# Mutations at the interface between a helical minibinder and FlgD

The starting design is a two-helix minibinder of 74 residues that lies along the helices of its target, the bacterial basal-body rod modification protein FlgD. All structures here are computed, and every change in binding is a prediction rather than a measurement.

Target sequence: MSISATSSSKIQTDYMKLLVTQLQNQNPLEPMDNDQMASQLTQFSQLEQLESMKSSFSDVLKRTENSYATSLLGKRVTFYATNEVSGELETKVGTVDSVLNDPETGENKLGLTVDTEAGAVEYTLGLNAVVLVQN

Starting design: SDESAMLIKQIINLLREMISLFDMLMDVIIELNDSDDDDDDDDDVDRAIIQIIINRIMQNLQMIMQLLMELQQQ

Predicted complex (target, then binder):
Amino acid sequence: MSISATSSSKIQTDYMKLLVTQLQNQNPLEPMDNDQMASQLTQFSQLEQLESMKSSFSDVLKRTENSYATSLLGKRVTFYATNEVSGELETKVGTVDSVLNDPETGENKLGLTVDTEAGAVEYTLGLNAVVLVQN
Amino acid sequence: SDESAMLIKQIINLLREMISLFDMLMDVIIELNDSDDDDDDDDDVDRAIIQIIINRIMQNLQMIMQLLMELQQQ
Repeated sequence: MSISATSSSKIQTDYMKLLVTQLQNQNPLEPMDNDQMASQLTQFSQLEQLESMKSSFSDVLKRTENSYATSLLGKRVTFYATNEVSGELETKVGTVDSVLNDPETGENKLGLTVDTEAGAVEYTLGLNAVVLVQN
Repeated sequence: SDESAMLIKQIINLLREMISLFDMLMDVIIELNDSDDDDDDDDDVDRAIIQIIINRIMQNLQMIMQLLMELQQQ
């Protein structure tokens, strides 16, 4: 399983490098005066090309998010959570035991368990809440 | 590793910003095309905004490439 995930991650890394290099070499971003910029950027072919590049990066983002979320299964992560009593932000450490994909938003969520003196507590997080990843 | 996972998260955040920057760039370009009334101050502002967005895109591309190179060294 991890070998397959490693191979997929390398393919995505290589594809991202290609996309970055392609955009840098197309050079719509070289210094130019305002008159040249307006003429070049208003062409339908340039707008269509920008949309195509956005779509390519969106596809890469989605695949990278899915791979990242899946790679967290079984790992300990540090995350921020609000203390229900004090209202203050605190850090917690839990083990990722599930990955959920919301079919309506496409958002990846992590299901975690935090062990406390009173027992195991379950949390559901967005990927943005993760601060640190450990084994 | 911990470092690899955090590098990937940083790449994800930069990718999200890139998509937003592409949307903003296309929106401003479309506004510039639609409001092509001569001598409008809005056109000068739109051109300046376009340059700022382009600079941010180029910065993000460099940052993504740097993170990808660091990830390979893991």

The binder's first helix forms most of the interface. Its Ile12, Leu15, Ile19, Phe22 and Met26 follow a largely hydrophobic stripe from target Tyr68 to Leu50, while its Arg16 and Asp23 form salt bridges with target Glu65 and Lys54. The binder's N-terminus meets the target's C-terminal strand, and its second helix covers the region around target Val20. Each design is made from, and compared with, the best so far, called the incumbent.

## Design 1: M26I/A48R/L68V/Q72A

M26I/A48R/L68V/Q72A is predicted to be neutral and is not retained. Binder Ile26 meets target Leu50 and Glu51 as methionine does, and binder Arg48 finds no lasting partner. The shorter Val68 keeps only target Met16, and Ala72 gives up a hydrogen bond to target Lys17, with no evident net cost.

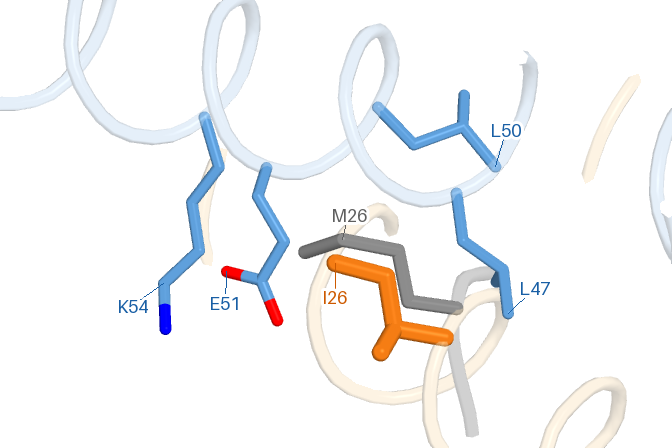
M26I beside target Leu47, Leu50, Glu51 and Lys54, with the old side chain gray, the new one orange and target residues blue. Each close-up shows one of several predicted models, with close polar atoms joined by dashes; only those that persist from model to model count as bonds in the text.

## Design 2: M26I

Alone, M26I ranks level with the incumbent, which stays. Both hydrophobic side chains rest against target Leu50 and Glu51, suggesting that methionine's length and flexibility are dispensable.

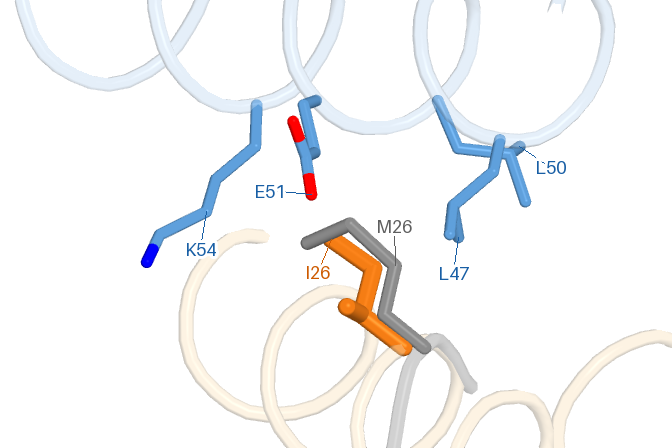
M26I with target Leu47, Leu50, Glu51 and Lys54.

## Design 3: K9Q/I19Y/I50V/M65S

K9Q/I19Y/I50V/M65S ranks worse and is discarded. Binder Gln9 trades lysine's hydrogen bond to the target Val130 backbone for one to Tyr68. Binder Tyr19 loses target Phe57 and Leu61, Ser65 only grazes target Val20, and Val50 preserves contact with target Met37. Thinner hydrophobic packing is a plausible cause, although no mutation is isolated.

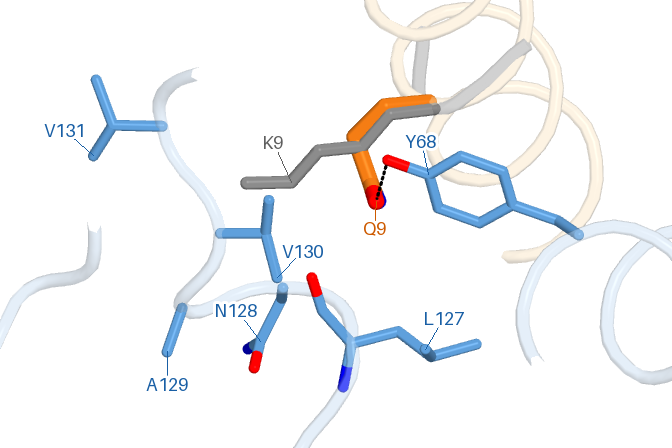
K9Q with target Tyr68, Asn128 and Val130.

## Design 4: K9R

The predicted effect of K9R is neutral, so lysine remains. Arginine loses target Asn128 but keeps Tyr68 and the hydrogen bond to the Val130 backbone. Either long, cationic side chain appears able to span this site.

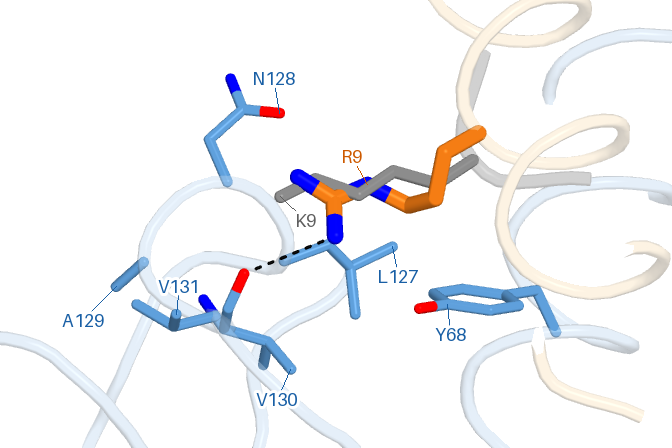
K9R beside target Tyr68, Asn128 and Val130.

## Design 5: K9A/I12L/F22H/I29Y

K9A/I12L/F22H/I29Y is predicted to destabilize the complex severely and is rejected. The binder cannot be placed reliably, so its new contacts are unknown. Alanine cannot supply lysine's hydrogen bond, and polar histidine may suit target Leu23, Leu50, Met53 and Phe57 less well than phenylalanine. Both replaced isoleucines also lie in the interface and could matter.

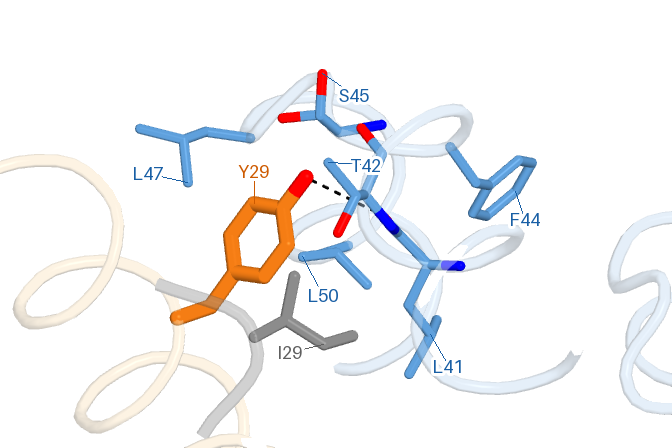
I29Y with target Leu41, Thr42 and Leu47.

## Design 6: D2N

D2N leaves the ranking essentially unchanged and is not adopted. Where aspartate leans on target Val133, asparagine hydrogen-bonds to that residue's backbone and touches target Leu132, apparently an even exchange.

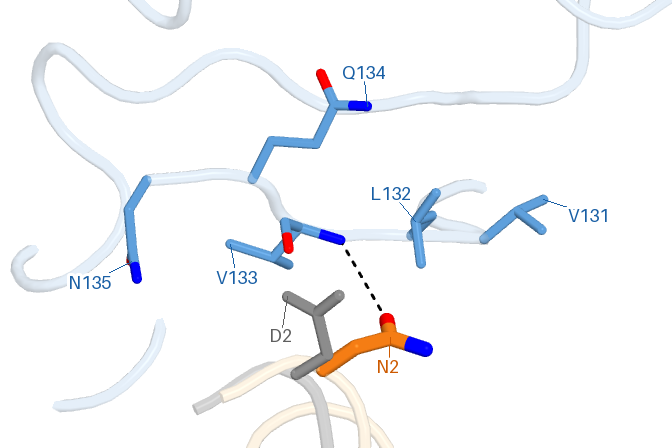
D2N alongside target Val131 through Asn135.

## Design 7: N13K/R16I/R47D/Q51R

N13K/R16I/R47D/Q51R is predicted to be neutral, and the incumbent stands. Binder Ile16 retains target Leu61 but forfeits the salt bridge to Glu65, while the other mutated positions have little or no target contact. The bridge may be dispensable, or offset by new packing of binder Met26 and Ile30 against target Leu47.

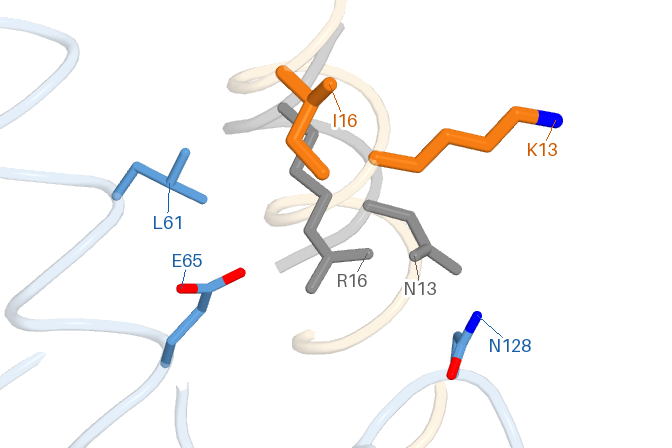
R16I and N13K with target Leu61, Glu65 and Asn128.

## Design 8: N33H

N33H ranks about the same and is set aside. This position, late in the first helix, switches from target Thr42 to Phe44, changing partners without apparent gain.

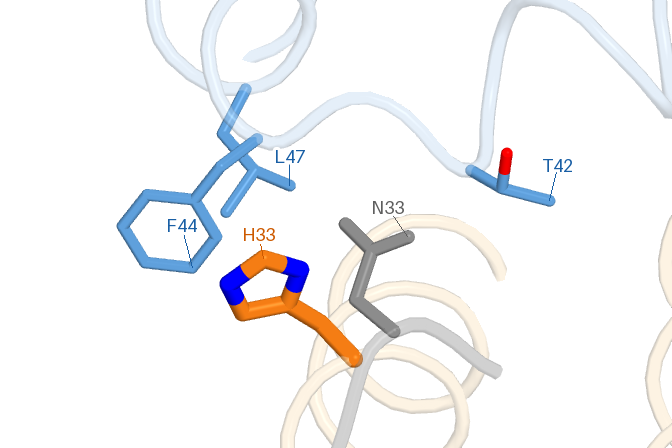
N33H near target Thr42, Phe44 and Leu47.

## Design 9: S1F

S1F is predicted to stabilize the complex and becomes the incumbent. Serine has no persistent target contact, whereas phenylalanine lies against target Leu132 and Gln134. Neighboring binder Asp2 gains a salt bridge to target Lys75 and a backbone-to-backbone hydrogen bond with Val133. The large ring probably anchors the N-terminus on the target strand, helping these polar contacts form.

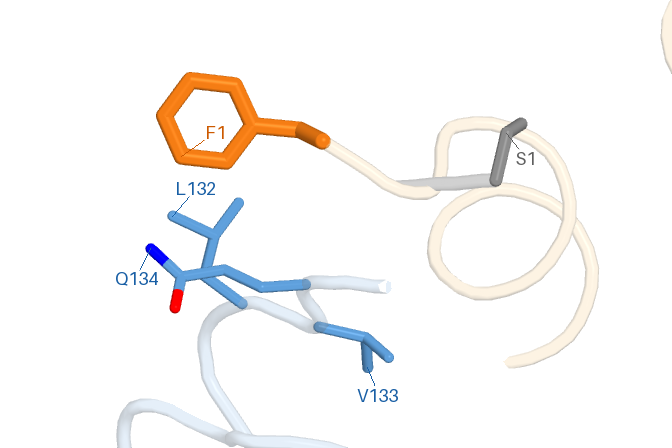
S1F with target Leu132, Val133 and Gln134, the old binder superimposed on the new pose.

## Design 10: M69E

M69E makes no appreciable difference to predicted binding and is not kept. Methionine has no regular partner, and glutamate merely brushes target Lys17, forming no salt bridge despite the complementary charge.

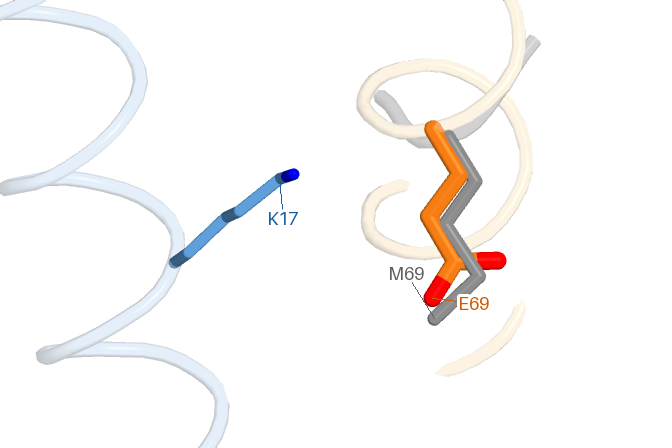
M69E and target Lys17.

## Design 11: A5L/F22E/I50L/L61S

A5L/F22E/I50L/L61S ranks far worse and is dropped. Without a trustworthy pose, only the old contacts offer clues. Binder Phe22 and Leu61 both cover target Leu23 and Phe57, and a carboxylate and a hydroxyl would probably match this nonpolar patch poorly. The new leucines may also contribute.

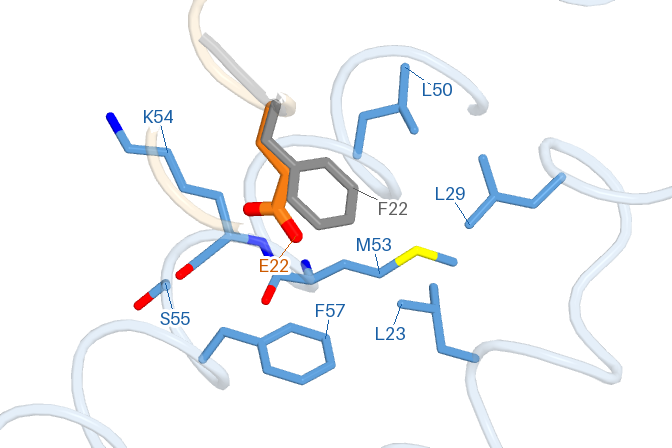
F22E superimposed on the earlier pose, with target Leu23, Leu50, Met53, Lys54 and Phe57.

## Design 12: D2M/K9G/F22Y/M65L

D2M/K9G/F22Y/M65L is predicted to be strongly deleterious, leaving the incumbent in place. Binder Met2 and Gly9 lose the polar links to target Lys75, Val133 and Val130, and binder Phe1 slips off target Leu132. Binder Tyr22 loses target Leu23 and Met53, perhaps because its hydroxyl fits poorly, while Leu65 scarcely reaches target Val20. Any of these losses could contribute.

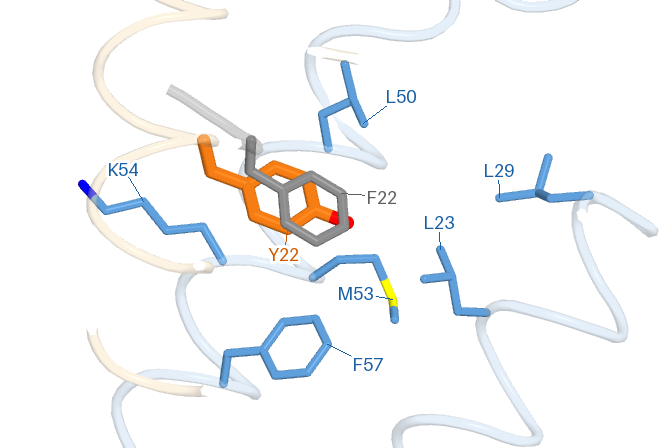
F22Y among target Leu23, Leu50, Met53, Lys54 and Phe57.

## Design 13: D2Q/M6F/L15F/R47K

D2Q/M6F/L15F/R47K ranks much worse and is discarded. Binder Phe15 adds target Met16 and Val60 to leucine's contacts, and Lys47 keeps target Ala38. However, binder Gln2 lacks the bridge to target Lys75, Phe6 abandons target Val131 and Leu132, and Phe1 also loses Leu132. A loosened N-terminus may outweigh the added central packing.

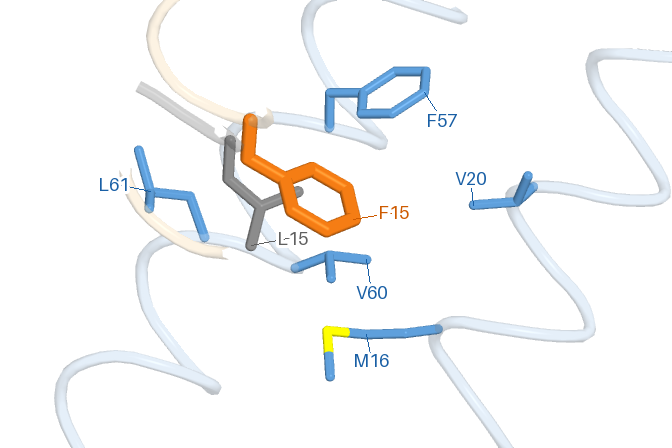
L15F with target Met16, Phe57, Val60 and Leu61.

## Design 14: I19V

I19V is predicted to be neutral, and isoleucine stays. Valine no longer reaches target Leu61 but holds Lys54, Phe57 and Ser58, so a slightly smaller branched side chain seems sufficient.

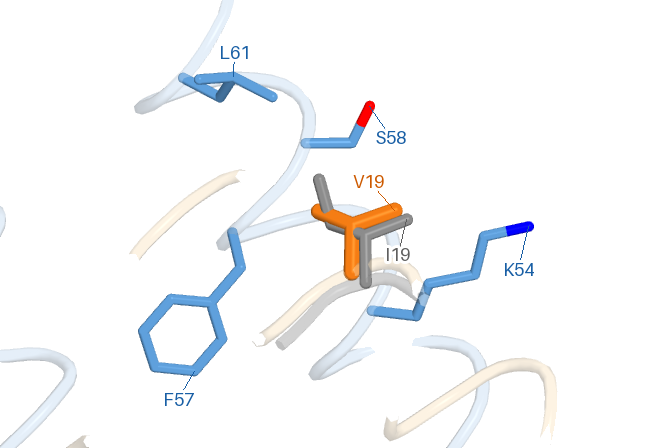
I19V with target Lys54, Phe57, Ser58 and Leu61.

## Design 15: R16H/N33L/Q51E/Q72M

R16H/N33L/Q51E/Q72M ranks alongside the incumbent without replacing it. Binder His16 substitutes a hydrogen bond for the salt bridge to target Glu65, and Met72 exchanges a hydrogen bond to target Lys17 for packing. Binder Leu33 keeps target Thr42, while Glu51 leaves target Met37. These peripheral positions appear tolerant.

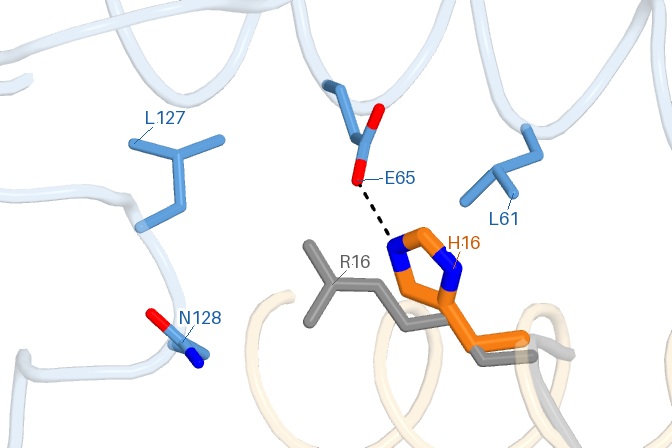
R16H beside target Leu61, Glu65, Leu127 and Asn128.

## Design 16: A5L/L15I/I19D/F22R

A large destabilization is predicted for A5L/L15I/I19D/F22R, which is rejected. Its placement is too uncertain to assign contacts. In the incumbent, binder Leu15, Ile19 and Phe22 converge on target Phe57, so the cost of burying charged groups there is a likely, though unisolated, cause.

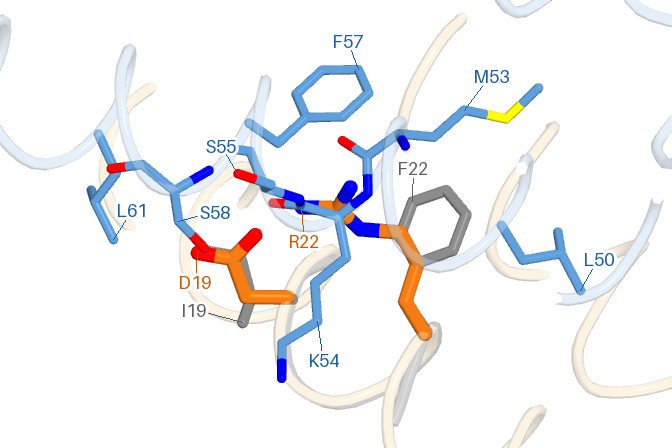
F22R and I19D superimposed on the earlier pose, with target Leu50, Lys54, Phe57 and Leu61.

## Design 17: M26I

With S1F present, M26I is predicted to be neutral and is not adopted. Isoleucine keeps target Leu50 and Glu51, and methionine's additional reach to target Lys54 seems to count for little.

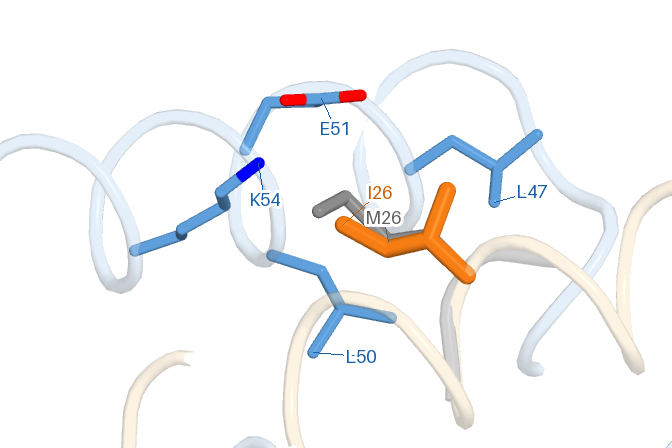
M26I near target Leu47, Leu50, Glu51 and Lys54.

## Design 18: I8T/L61A/Q62M/L68V

I8T/L61A/Q62M/L68V is predicted to be beneficial, and all four mutations join the incumbent. Binder Thr8 retains target Tyr68, Val68 retains target Thr13, Met16 and Lys17, and Met62 just skims target Gln24. Binder Ala61 keeps target Val20 but relinquishes Leu23 and Phe57, while binder Met58 and Ile64 newly meet target Leu23 and Val20, respectively. Smaller side chains may let the second helix settle differently, but no single mutation can be credited.

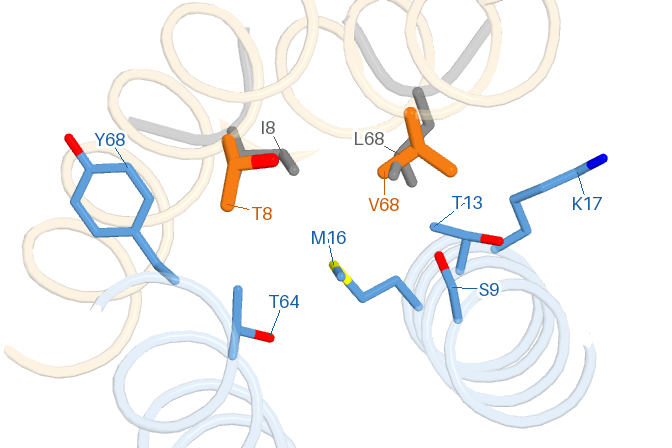
L68V and I8T with target Thr13, Met16, Lys17, Thr64 and Tyr68.

## Design 19: M26I

On this incumbent, M26I ranks about the same, and methionine remains. Isoleucine holds target Leu50 and Glu51 while giving up Leu47 and Lys54, again suggesting that either hydrophobic side chain serves.

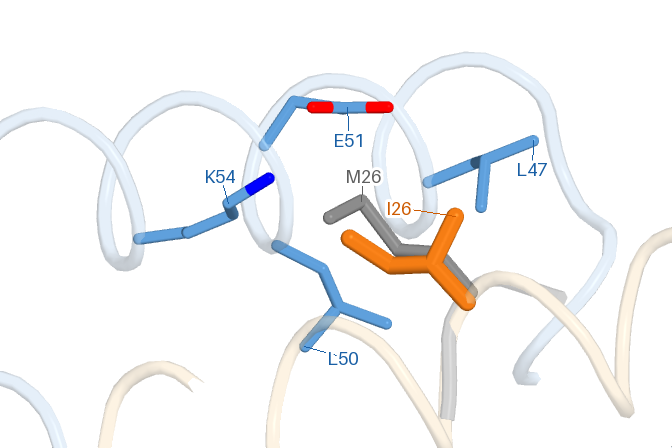
M26I alongside target Leu47, Leu50, Glu51 and Lys54.

## The design carrying S1F/I8T/L61A/Q62M/L68V

Design 18 is the best overall. It ranks far better than the starting design, and its interface is predicted with confidence.

Final sequence: FDESAMLTKQIINLLREMISLFDMLMDVIIELNDSDDDDDDDDDVDRAIIQIIINRIMQNAMMIMQLVMELQQQ

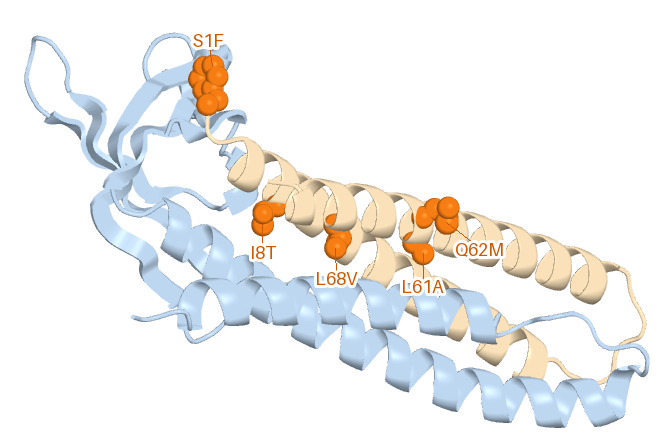
The final complex, with the target pale blue, the binder pale orange and side chains that differ from the start as orange spheres.

## What the predictions favor against FlgD

The predictions favor a continuous hydrophobic face on the binder's first helix, with Ile12, Leu15, Ile19 and Phe22 covering the target stripe around Phe57 and Leu61. Valine is tolerated at binder position 19 and isoleucine at 26. Polar or charged replacements at 19 and 22 look best avoided: every design replacing Phe22 ranks far worse, although each carries other mutations.

At the target's C-terminal strand, the predictions favor phenylalanine at binder position 1, the only gain traced to a single mutation. It is accompanied by binder Asp2 pairing with target Lys75, binder Met6 lying on the strand, and lysine or arginine at binder position 9. Designs that pull Phe1 off target Leu132 rank poorly.

On the second helix, small nonpolar residues at binder positions 61 and 68 are favored in combination with Thr8 and Met62, so extra bulk is not always an advantage. Binder positions 16, 33, 69 and 72 accept varied chemistry, but none of the changes tried there improves predicted binding.